# Changing a minibinder for precorrin-2 dehydrogenase

The target is precorrin-2 dehydrogenase from Urinicoccus.

Target sequence: MKYYPISIDSTDKKVLVLGGGQIASRKIKSLLRGEFEIYVLAEDFDQDLVDLVRLYPHRLHLKGQVLRKDFVFMGYDLLVIATGDPDLNQAMEDYAKTKKILYVRCDKRGDSSFIMEKILQRGPIHGSLSSDGLSPTLTMLIGQEVQDFLEGYDLEKLDLLTQVRDKLMDLDPQDRSQIVKDLFKQDKDAVKKYLEEKNEDQTRDPEEQPSSGSDPASGQDA

Starting binder sequence: MDDLNSEELSDEEREAVKKRLESKGLDEIIEKIRAEYDVEDSDPDIRRTGDRLFLLIFQSKKKDAEPYRFFLQEKSDGSLKLLRA

The predicted pose of the binder on its target:
């Protein structure tokens, strides 16, 4: 596998996108799933991209500009090369290599230093799928099946299970893991009840006393 | 806070931009917007984001309503393209 899958921390990261057409729009929609600030330089912008600005006015920034082969820039963590001009795209790749900027070429020319994989997500769980470009069609078909499988999980239940784990950080990791595993097999209402009981227990004195002003609910087993 | 990360124009820049865009049909676009949307008759504010993308901001006739915003793209063929922000 040429492109090794890793996660990058997108918080406070800046992405420069060169191009404003449909290819750029698709890449930007994917980037917006993170916390990136995105700057788009293009001479021409599709309405679809302007619609995204309306949804993300503080994170997606358009700049109408003619791009030339001698264009230079600083202060970006990632570069997305998505213009319709292969010669311009090559010049931008050459610049990025010289400055050791991580870049992706969205046309059919040159090697990229990173790729944007298909993102699969259900609530707090996410991953990615790629074939290194060997079969975009298989990636799309298999990816849809995996996404459909993920949609089978109840979103509220998954969110509640992450909250349960946060309430168990005082336990040994093995004990915490076993409780989450047991709750995963139960319905959403059982997880809600456990979380409510755990919240009540954390507001009590260290010793449970019948006279301490809380009514001990059942469900002291985990 | 910048309005959609746009730049305010100096009085000189604004007049130069206005003259350039007027030669390409800005007045007709403004009148079309005034006919289609409930905006005040006052001149819209014109801001810039880059050399060829402008933000037109029209005040609503309805008090306390949000202004209407449009991107105005100056294309290489000399035409103007209007996009609703």
């Amino acid at each position: 596998m040429k492109y090794y899958p890793i996660s990058i921390d997108s918080t406070d990261k800046k992405v420069l996108v060169l191009g404003g057409g449909q290819i750029a729009s698709r890449k930007i929609k994917s980037l917006l799933r993170g916390e990136f600030e995105i700057y788009v330089l293009a001479e021409d912008f599709d309405q679809d991209l302007v619609d995204l600005v309306r949804l993300y006015p503080h994170r997606l920034h358009l700049k109408g500009q003619v791009l030339r082969k001698d264009f230079v820039f600083m202060g970006y963590d990632l570069l997305v090369i998505a213009t319709g001009d292969p010669d311009l795209n090559q010049a931008m790749e050459d610049y990025a290599k010289t400055k050791k900027i991580l870049y992706v070429r969205c046309d059919k020319r040159g090697d990229s230093s990173f790729i944007m994989e298909k993102i699969l997500q259900r609530g707090p769980i996410h991953g990615s799928l790629s074939s290194d470009g060997l079969s975009p069609t298989l990636t799309m078909l298999i990816g849809q099946e995996v996404q459909d499988f993920l949609e089978g999980y109840d979103l509220e239940k998954l969110d509640l299970l992450t909250q349960v784990r946060d309430k168990l950080m005082d336990l040994d990791p093995q004990d915490r893991s076993q409780i989450v595993k047991d709750l995963f097999k139960q319905d959403k209402d059982a997880v809600k009840k456990y979380l409510e009981e755990k919240n009540e227990d954390q507001t009590r004195d260290p010793e449970e006393q019948p006279s301490s002003g809380s009514d001990p609910a059942s469900g002291q087993d985990a | 806070m910048d309005d959609l990360n746009s730049e305010e124009l100096s009085d000189e820049e604004r007049e130069a931009v206005k003259k350039r865009l007027e030669s390409k049909g800005l007045d007709e676009i403004i009148e079309k917007i005034r006919a289609e949307y409930d905006v005040e008759d006052s001149d819209p504010d014109i801001r810039r984001t880059g050399d060829r993308l402008f933000l037109l901001i029209f005040q609503s006739k309805k008090k306390d309503a949000e202004p209407y915003r449009f991107f105005l793209q100056e294309k290489s063929d000399g035409s103007l393209k209007l996009l609703r922000a």

All structures and binding outcomes here are predicted by computation; none has been measured in an experiment.

## Candidate 1

The starting binder is the first template, meaning the best design so far. What happens when its lysine 81, in strand 4, changes to arginine?

Prediction: Predicted binding is weaker, and the template stays. Lys81 hydrogen-bonds to the backbone of target Phe45, whereas the arginine version cannot be placed reliably on the target. Positive charge alone is apparently not enough here.

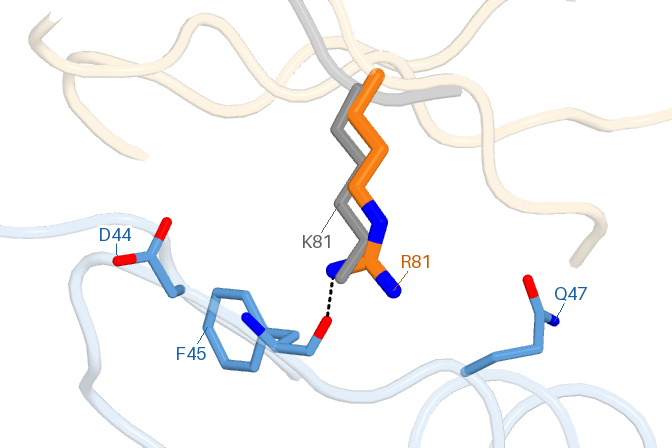
Binder lysine 81 (gray) to arginine (orange), with target Asp44, Phe45 and Gln47 in blue. Each close-up shows one of several predicted models, with close polar atoms joined by dashes; the discussion ignores those that don't recur across predictions.

## Candidate 2

What comes of changing alanine 85, at the binder's C-terminus, to valine?

Prediction: Binding is predicted to be stronger, making this the new template. Both residues only graze target Val50 and Arg54. Valine offers more nonpolar surface, but the contacts do not explain the gain.

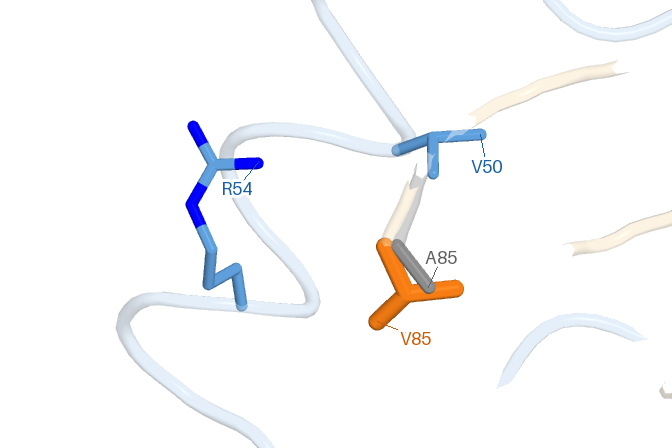
Binder alanine 85 to valine, with target Val50 and Arg54.

## Candidate 3

How does the binder respond to changing lysine 81 to valine?

Prediction: Predicted binding is far weaker, so lysine stays. In this template, Lys81 forms a salt bridge with target Asp44 as well as its hydrogen bond to the Phe45 backbone. Short, nonpolar valine can make neither. Binder Thr49 and Gln73 also lose hydrogen bonds, to the target's Leu62 backbone and Asp44 respectively. A new salt bridge from binder Lys75 to Asp44 evidently fails to compensate.

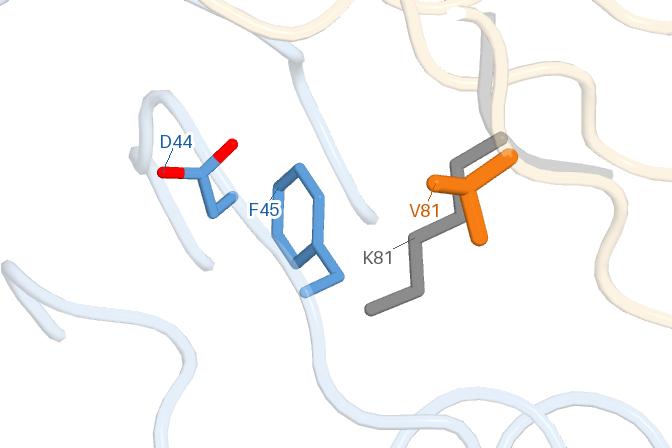
Binder lysine 81 to valine, with target Asp44 and Phe45.

## Candidate 4

What if binder leucine 83, also in strand 4, changes to phenylalanine?

Prediction: The change weakens predicted binding and is dropped. Either residue rests against target Gln47 and Val50, but other contacts shift. Target Val53 trades binder Leu4 for Phe71, while binder Lys81 and Arg84 lose their hydrogen bonds to target Phe45 and Gln47. The bulkier ring may nudge the strand out of position.

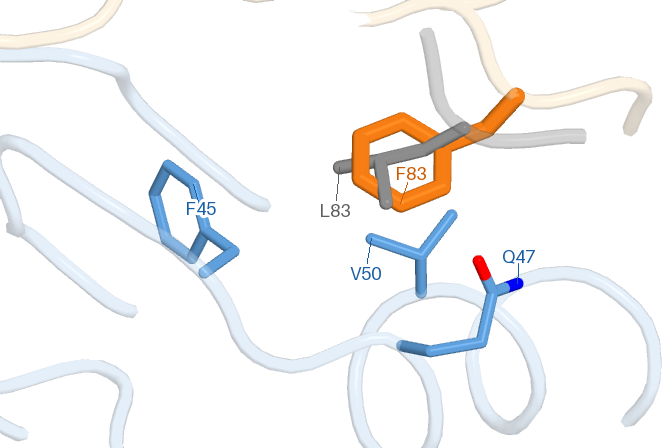
Binder leucine 83 to phenylalanine, with target Phe45, Gln47 and Val50.

## Candidate 5

What follows from changing serine 76, in a binder loop, to arginine?

Prediction: Predicted binding is stronger, and Arg76 joins Val85 in the template. Serine hardly reaches target Glu43, while the long, positive arginine forms a salt bridge with it, a likely source of the gain. Binder Leu83 and Val85 also gain packing against target Phe45 and Val50 respectively.

There are apparent costs. Binder Arg52 lets go of target Gly64 and Val66, binder Thr49 loses its bond to target Leu62, and binder Arg84 now lies near the similarly charged target Arg54.

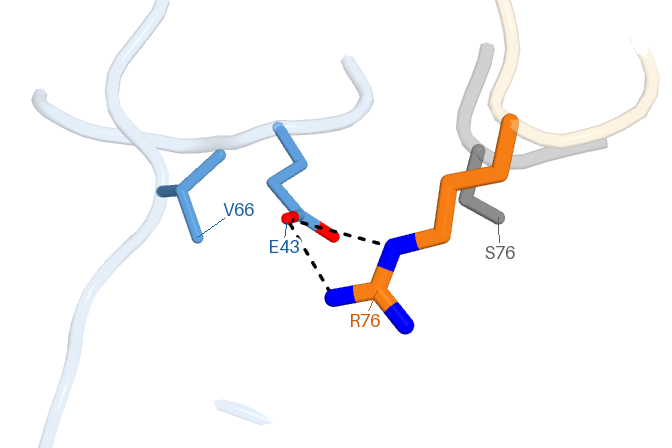
Binder serine 76 to arginine, with target Glu43 and Val66.

## Candidate 6

In another binder loop, what does changing glycine 50 to leucine do?

Prediction: It makes predicted binding much weaker, so glycine remains. Gly50 only brushes target Lys63 and Gly64, and the leucine version yields no dependable complex. This loop may need glycine's small size or flexibility to lie along the target backbone.

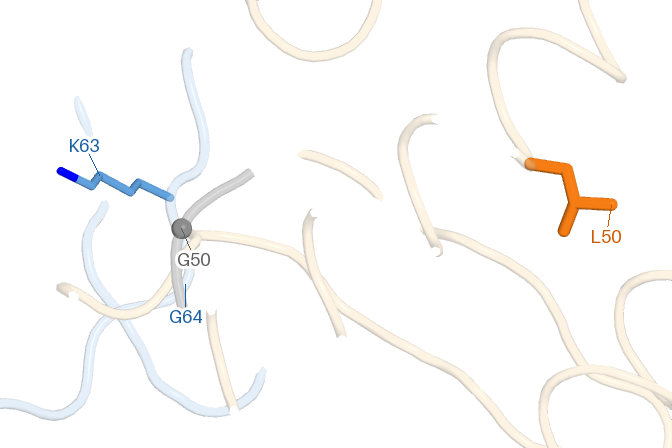
Binder glycine 50 to leucine, overlaid on the template's pose, with target Lys63 and Gly64.

## Candidate 7

How does the binder fare with leucine 83 changed to alanine?

Prediction: Far weaker binding is predicted, and the template is unchanged. Leu83 nestles against target Phe45, Gln47 and Val50; with alanine, the binder's placement becomes uncertain. A lone methyl group is probably too small to cover this largely nonpolar patch.

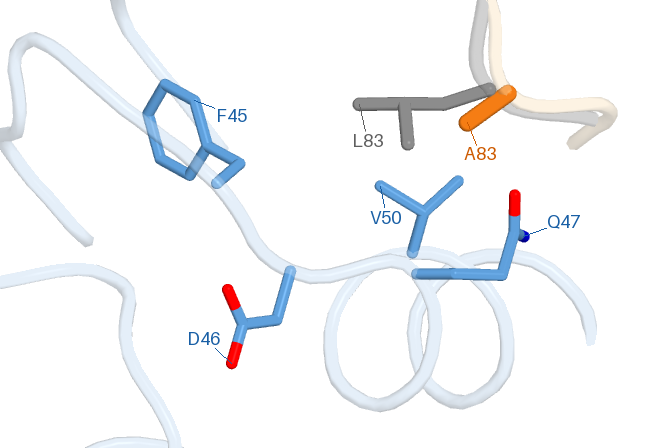
Binder leucine 83 to alanine, overlaid on the template's pose, with target Phe45, Asp46, Gln47 and Val50.

## Candidate 8

What is the effect of changing phenylalanine 71, in binder strand 3, to leucine?

Prediction: Predicted binding weakens sharply, so Phe71 is retained. Its ring lies against target Val50 and Leu62, and no trustworthy arrangement emerges without it. Leucine is also hydrophobic, but may lack the reach to span these residues.

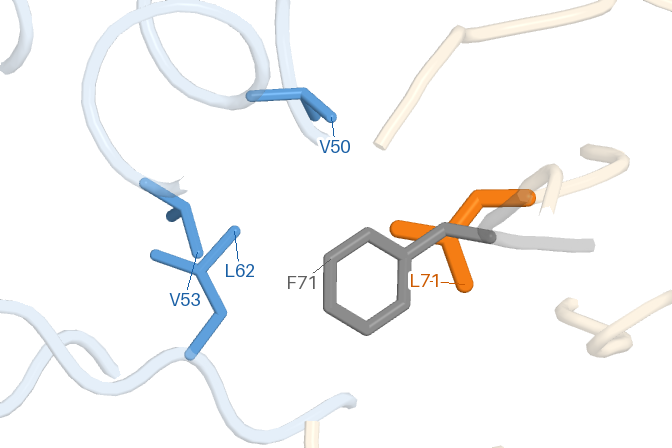
Binder phenylalanine 71 to leucine, with target Val50, Val53 and Leu62.

## Candidate 9

What happens when the binder's loop residue aspartate 51 changes to glutamine?

Prediction: This candidate has much weaker predicted binding and is set aside. Both residues make a backbone-to-backbone hydrogen bond with target Gly64. Glutamine gives up aspartate's packing against target Gln65 and adds a hydrogen bond to the Val66 backbone. That exchange does not readily explain so large a loss; aspartate's charge or its influence on loop shape may matter.

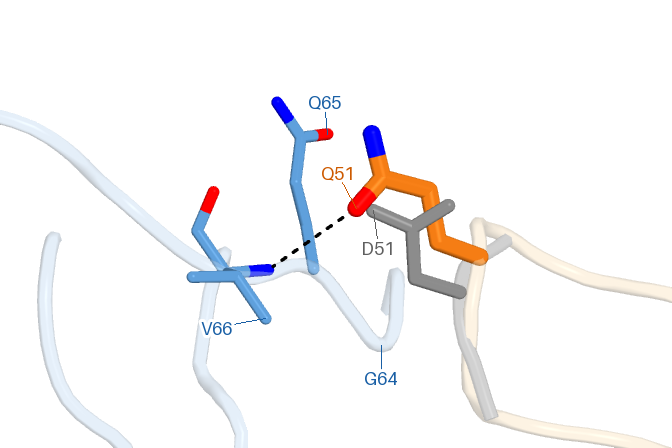
Binder aspartate 51 to glutamine, with target Gly64, Gln65 and Val66.

## Candidate 10

In binder strand 2, what results from changing leucine 53 to phenylalanine?

Prediction: Binding is computed to be far weaker, and leucine stays. Leu53 sits against target Phe45 and Gly64, but the variant has no well-defined position on the target. The rigid ring may be too large for that space.

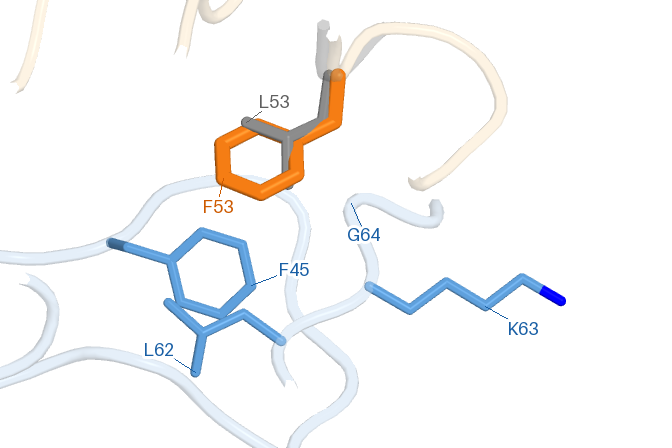
Binder leucine 53 to phenylalanine, with target Phe45, Leu62, Lys63 and Gly64.

## Candidate 11

What if two binder changes come together, leucine 4 to tyrosine in the N-terminal loop and leucine 83 to tryptophan?

Prediction: The pair greatly weakens predicted binding, and neither is kept. Leu4 touches target Val53 and Pro57, while Leu83 covers target Phe45, Gln47 and Val50. With both enlarged, the complex cannot be modelled with confidence. Crowding is plausible, but neither change can be blamed separately.

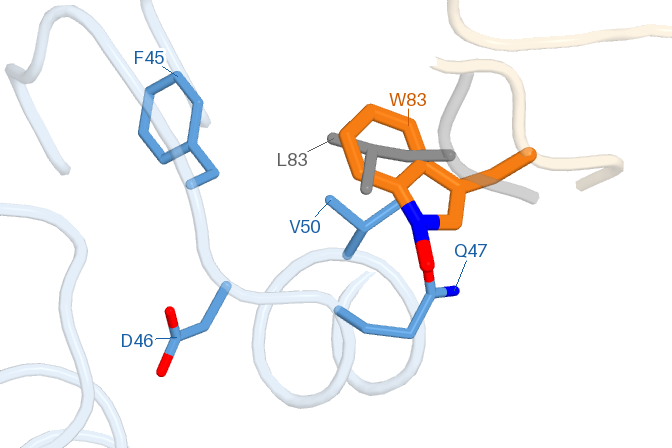
Binder leucine 83 to tryptophan, with target Phe45, Asp46, Gln47 and Val50.

## Candidate 12

With Arg76 now in the template, how does changing binder leucine 83 to phenylalanine turn out?

Prediction: Predicted binding is far weaker this time, so the template stands. Leucine's fit against target Phe45, Gln47 and Val50 gives way to an uncertain binding geometry. Since smaller and larger replacements both lose, the site seems to select for shape.

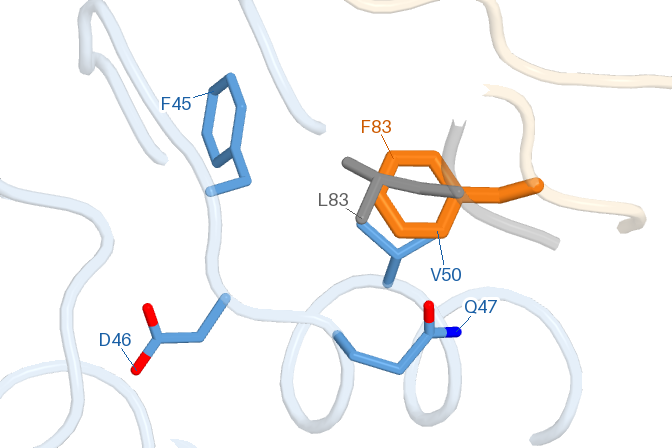
Binder leucine 83 to phenylalanine, with target Phe45, Asp46, Gln47 and Val50.

## Candidate 13

What comes of changing binder arginine 52 to threonine, in a loop, along with arginine 84 to lysine, in strand 4?

Prediction: Together they give stronger predicted binding, and both enter the template. Arg52 has no lasting target contact, whereas Thr52 hydrogen-bonds to the backbone of target Gly64 and Gln65. Lys84 preserves the bond from its own backbone to target Gln47 and, although still positive, avoids the close approach to target Arg54. Binder Leu53 loses its contact with Gly64. Added hydrogen bonds, reduced repulsion or both could account for the gain.

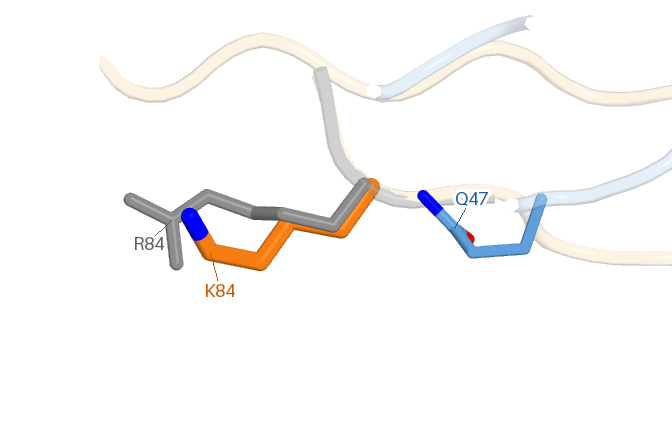
Binder arginine 84 to lysine, with target Gln47.

## Candidate 14

How does changing serine 79 to threonine, in strand 4, affect the binder?

Prediction: Predicted binding is essentially unchanged, and the template keeps serine. Neither residue makes persistent contact with the target, so the extra methyl group probably has little to act on.

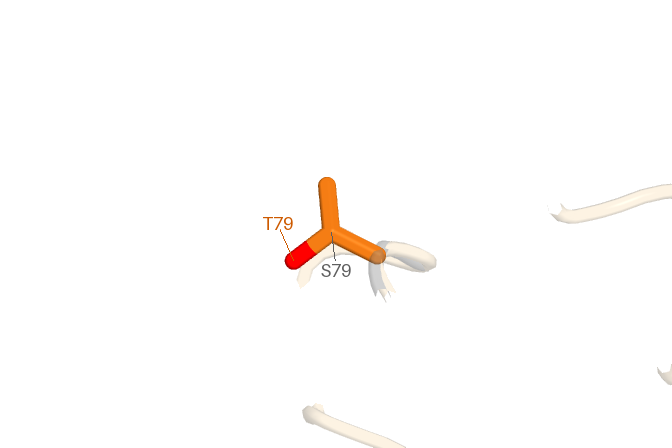
Binder serine 79 to threonine, with no target residue near enough to show.

## Candidate 15

At the binder's C-terminal end, what follows from changing lysine 84 to valine and valine 85 to arginine?

Prediction: Much weaker binding is expected, and both changes are discarded. In the template, the Lys84 backbone bonds to target Gln47, and Val85 leans on target Val50 and Arg54. The variant finds no convincing placement. Arg85 might be repelled by Arg54, though the effects of the two changes cannot be separated.

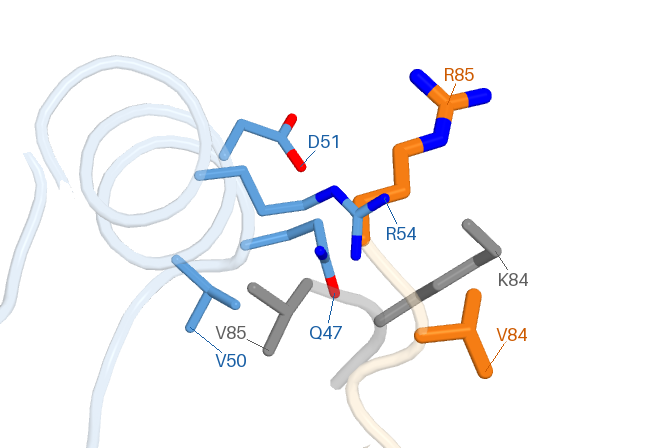
Binder valine 85 to arginine and lysine 84 to valine, with target Gln47, Val50, Asp51 and Arg54.

## The final design and what the target favors

Candidate 13 is the best design, with far stronger predicted binding than the start and a confidently modelled interface. It carries arginine 52 to threonine, serine 76 to arginine, arginine 84 to lysine and alanine 85 to valine.

Final binder sequence: MDDLNSEELSDEEREAVKKRLESKGLDEIIEKIRAEYDVEDSDPDIRRTGDTLFLLIFQSKKKDAEPYRFFLQEKRDGSLKLLKV

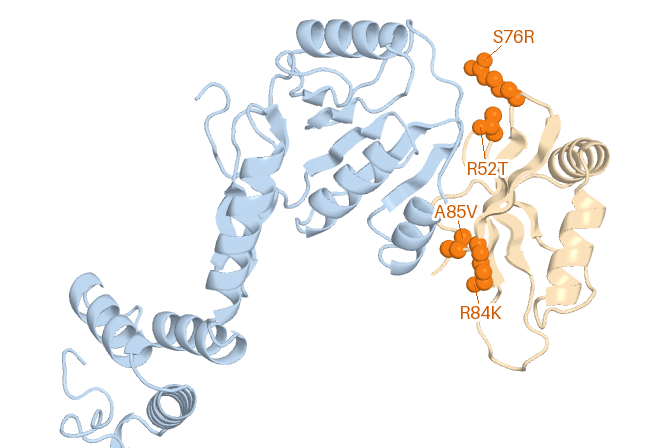
The final complex, with the target pale blue, the binder pale orange and side chains that differ from the start as orange spheres.

The predictions favor closely fitted nonpolar side chains over target Phe45, Val50 and Leu62: leucine at binder positions 53 and 83, phenylalanine at 71 and valine at 85. Binder Met1, Leu4 and Asn5 extend the interface across target Val53, Arg54, Pro57 and His61, though none is tested alone.

Opposite the target's acidic Glu43 and Asp44, they favor arginine at binder position 76 and lysine at 81, with Gln73 adding hydrogen bonds. Along the backbone of target Gly64 and Gln65, they favor a hydrogen-bonding binder loop of small or short polar residues: Thr49, Gly50, Asp51 and Thr52, the last tested only alongside Lys84.

The predictions argue against resizing the nonpolar residues at binder positions 53, 71 and 83, enlarging Gly50 or Asp51, and replacing Lys81, even with arginine. More tentatively, they favor keeping positive charge clear of target Arg54.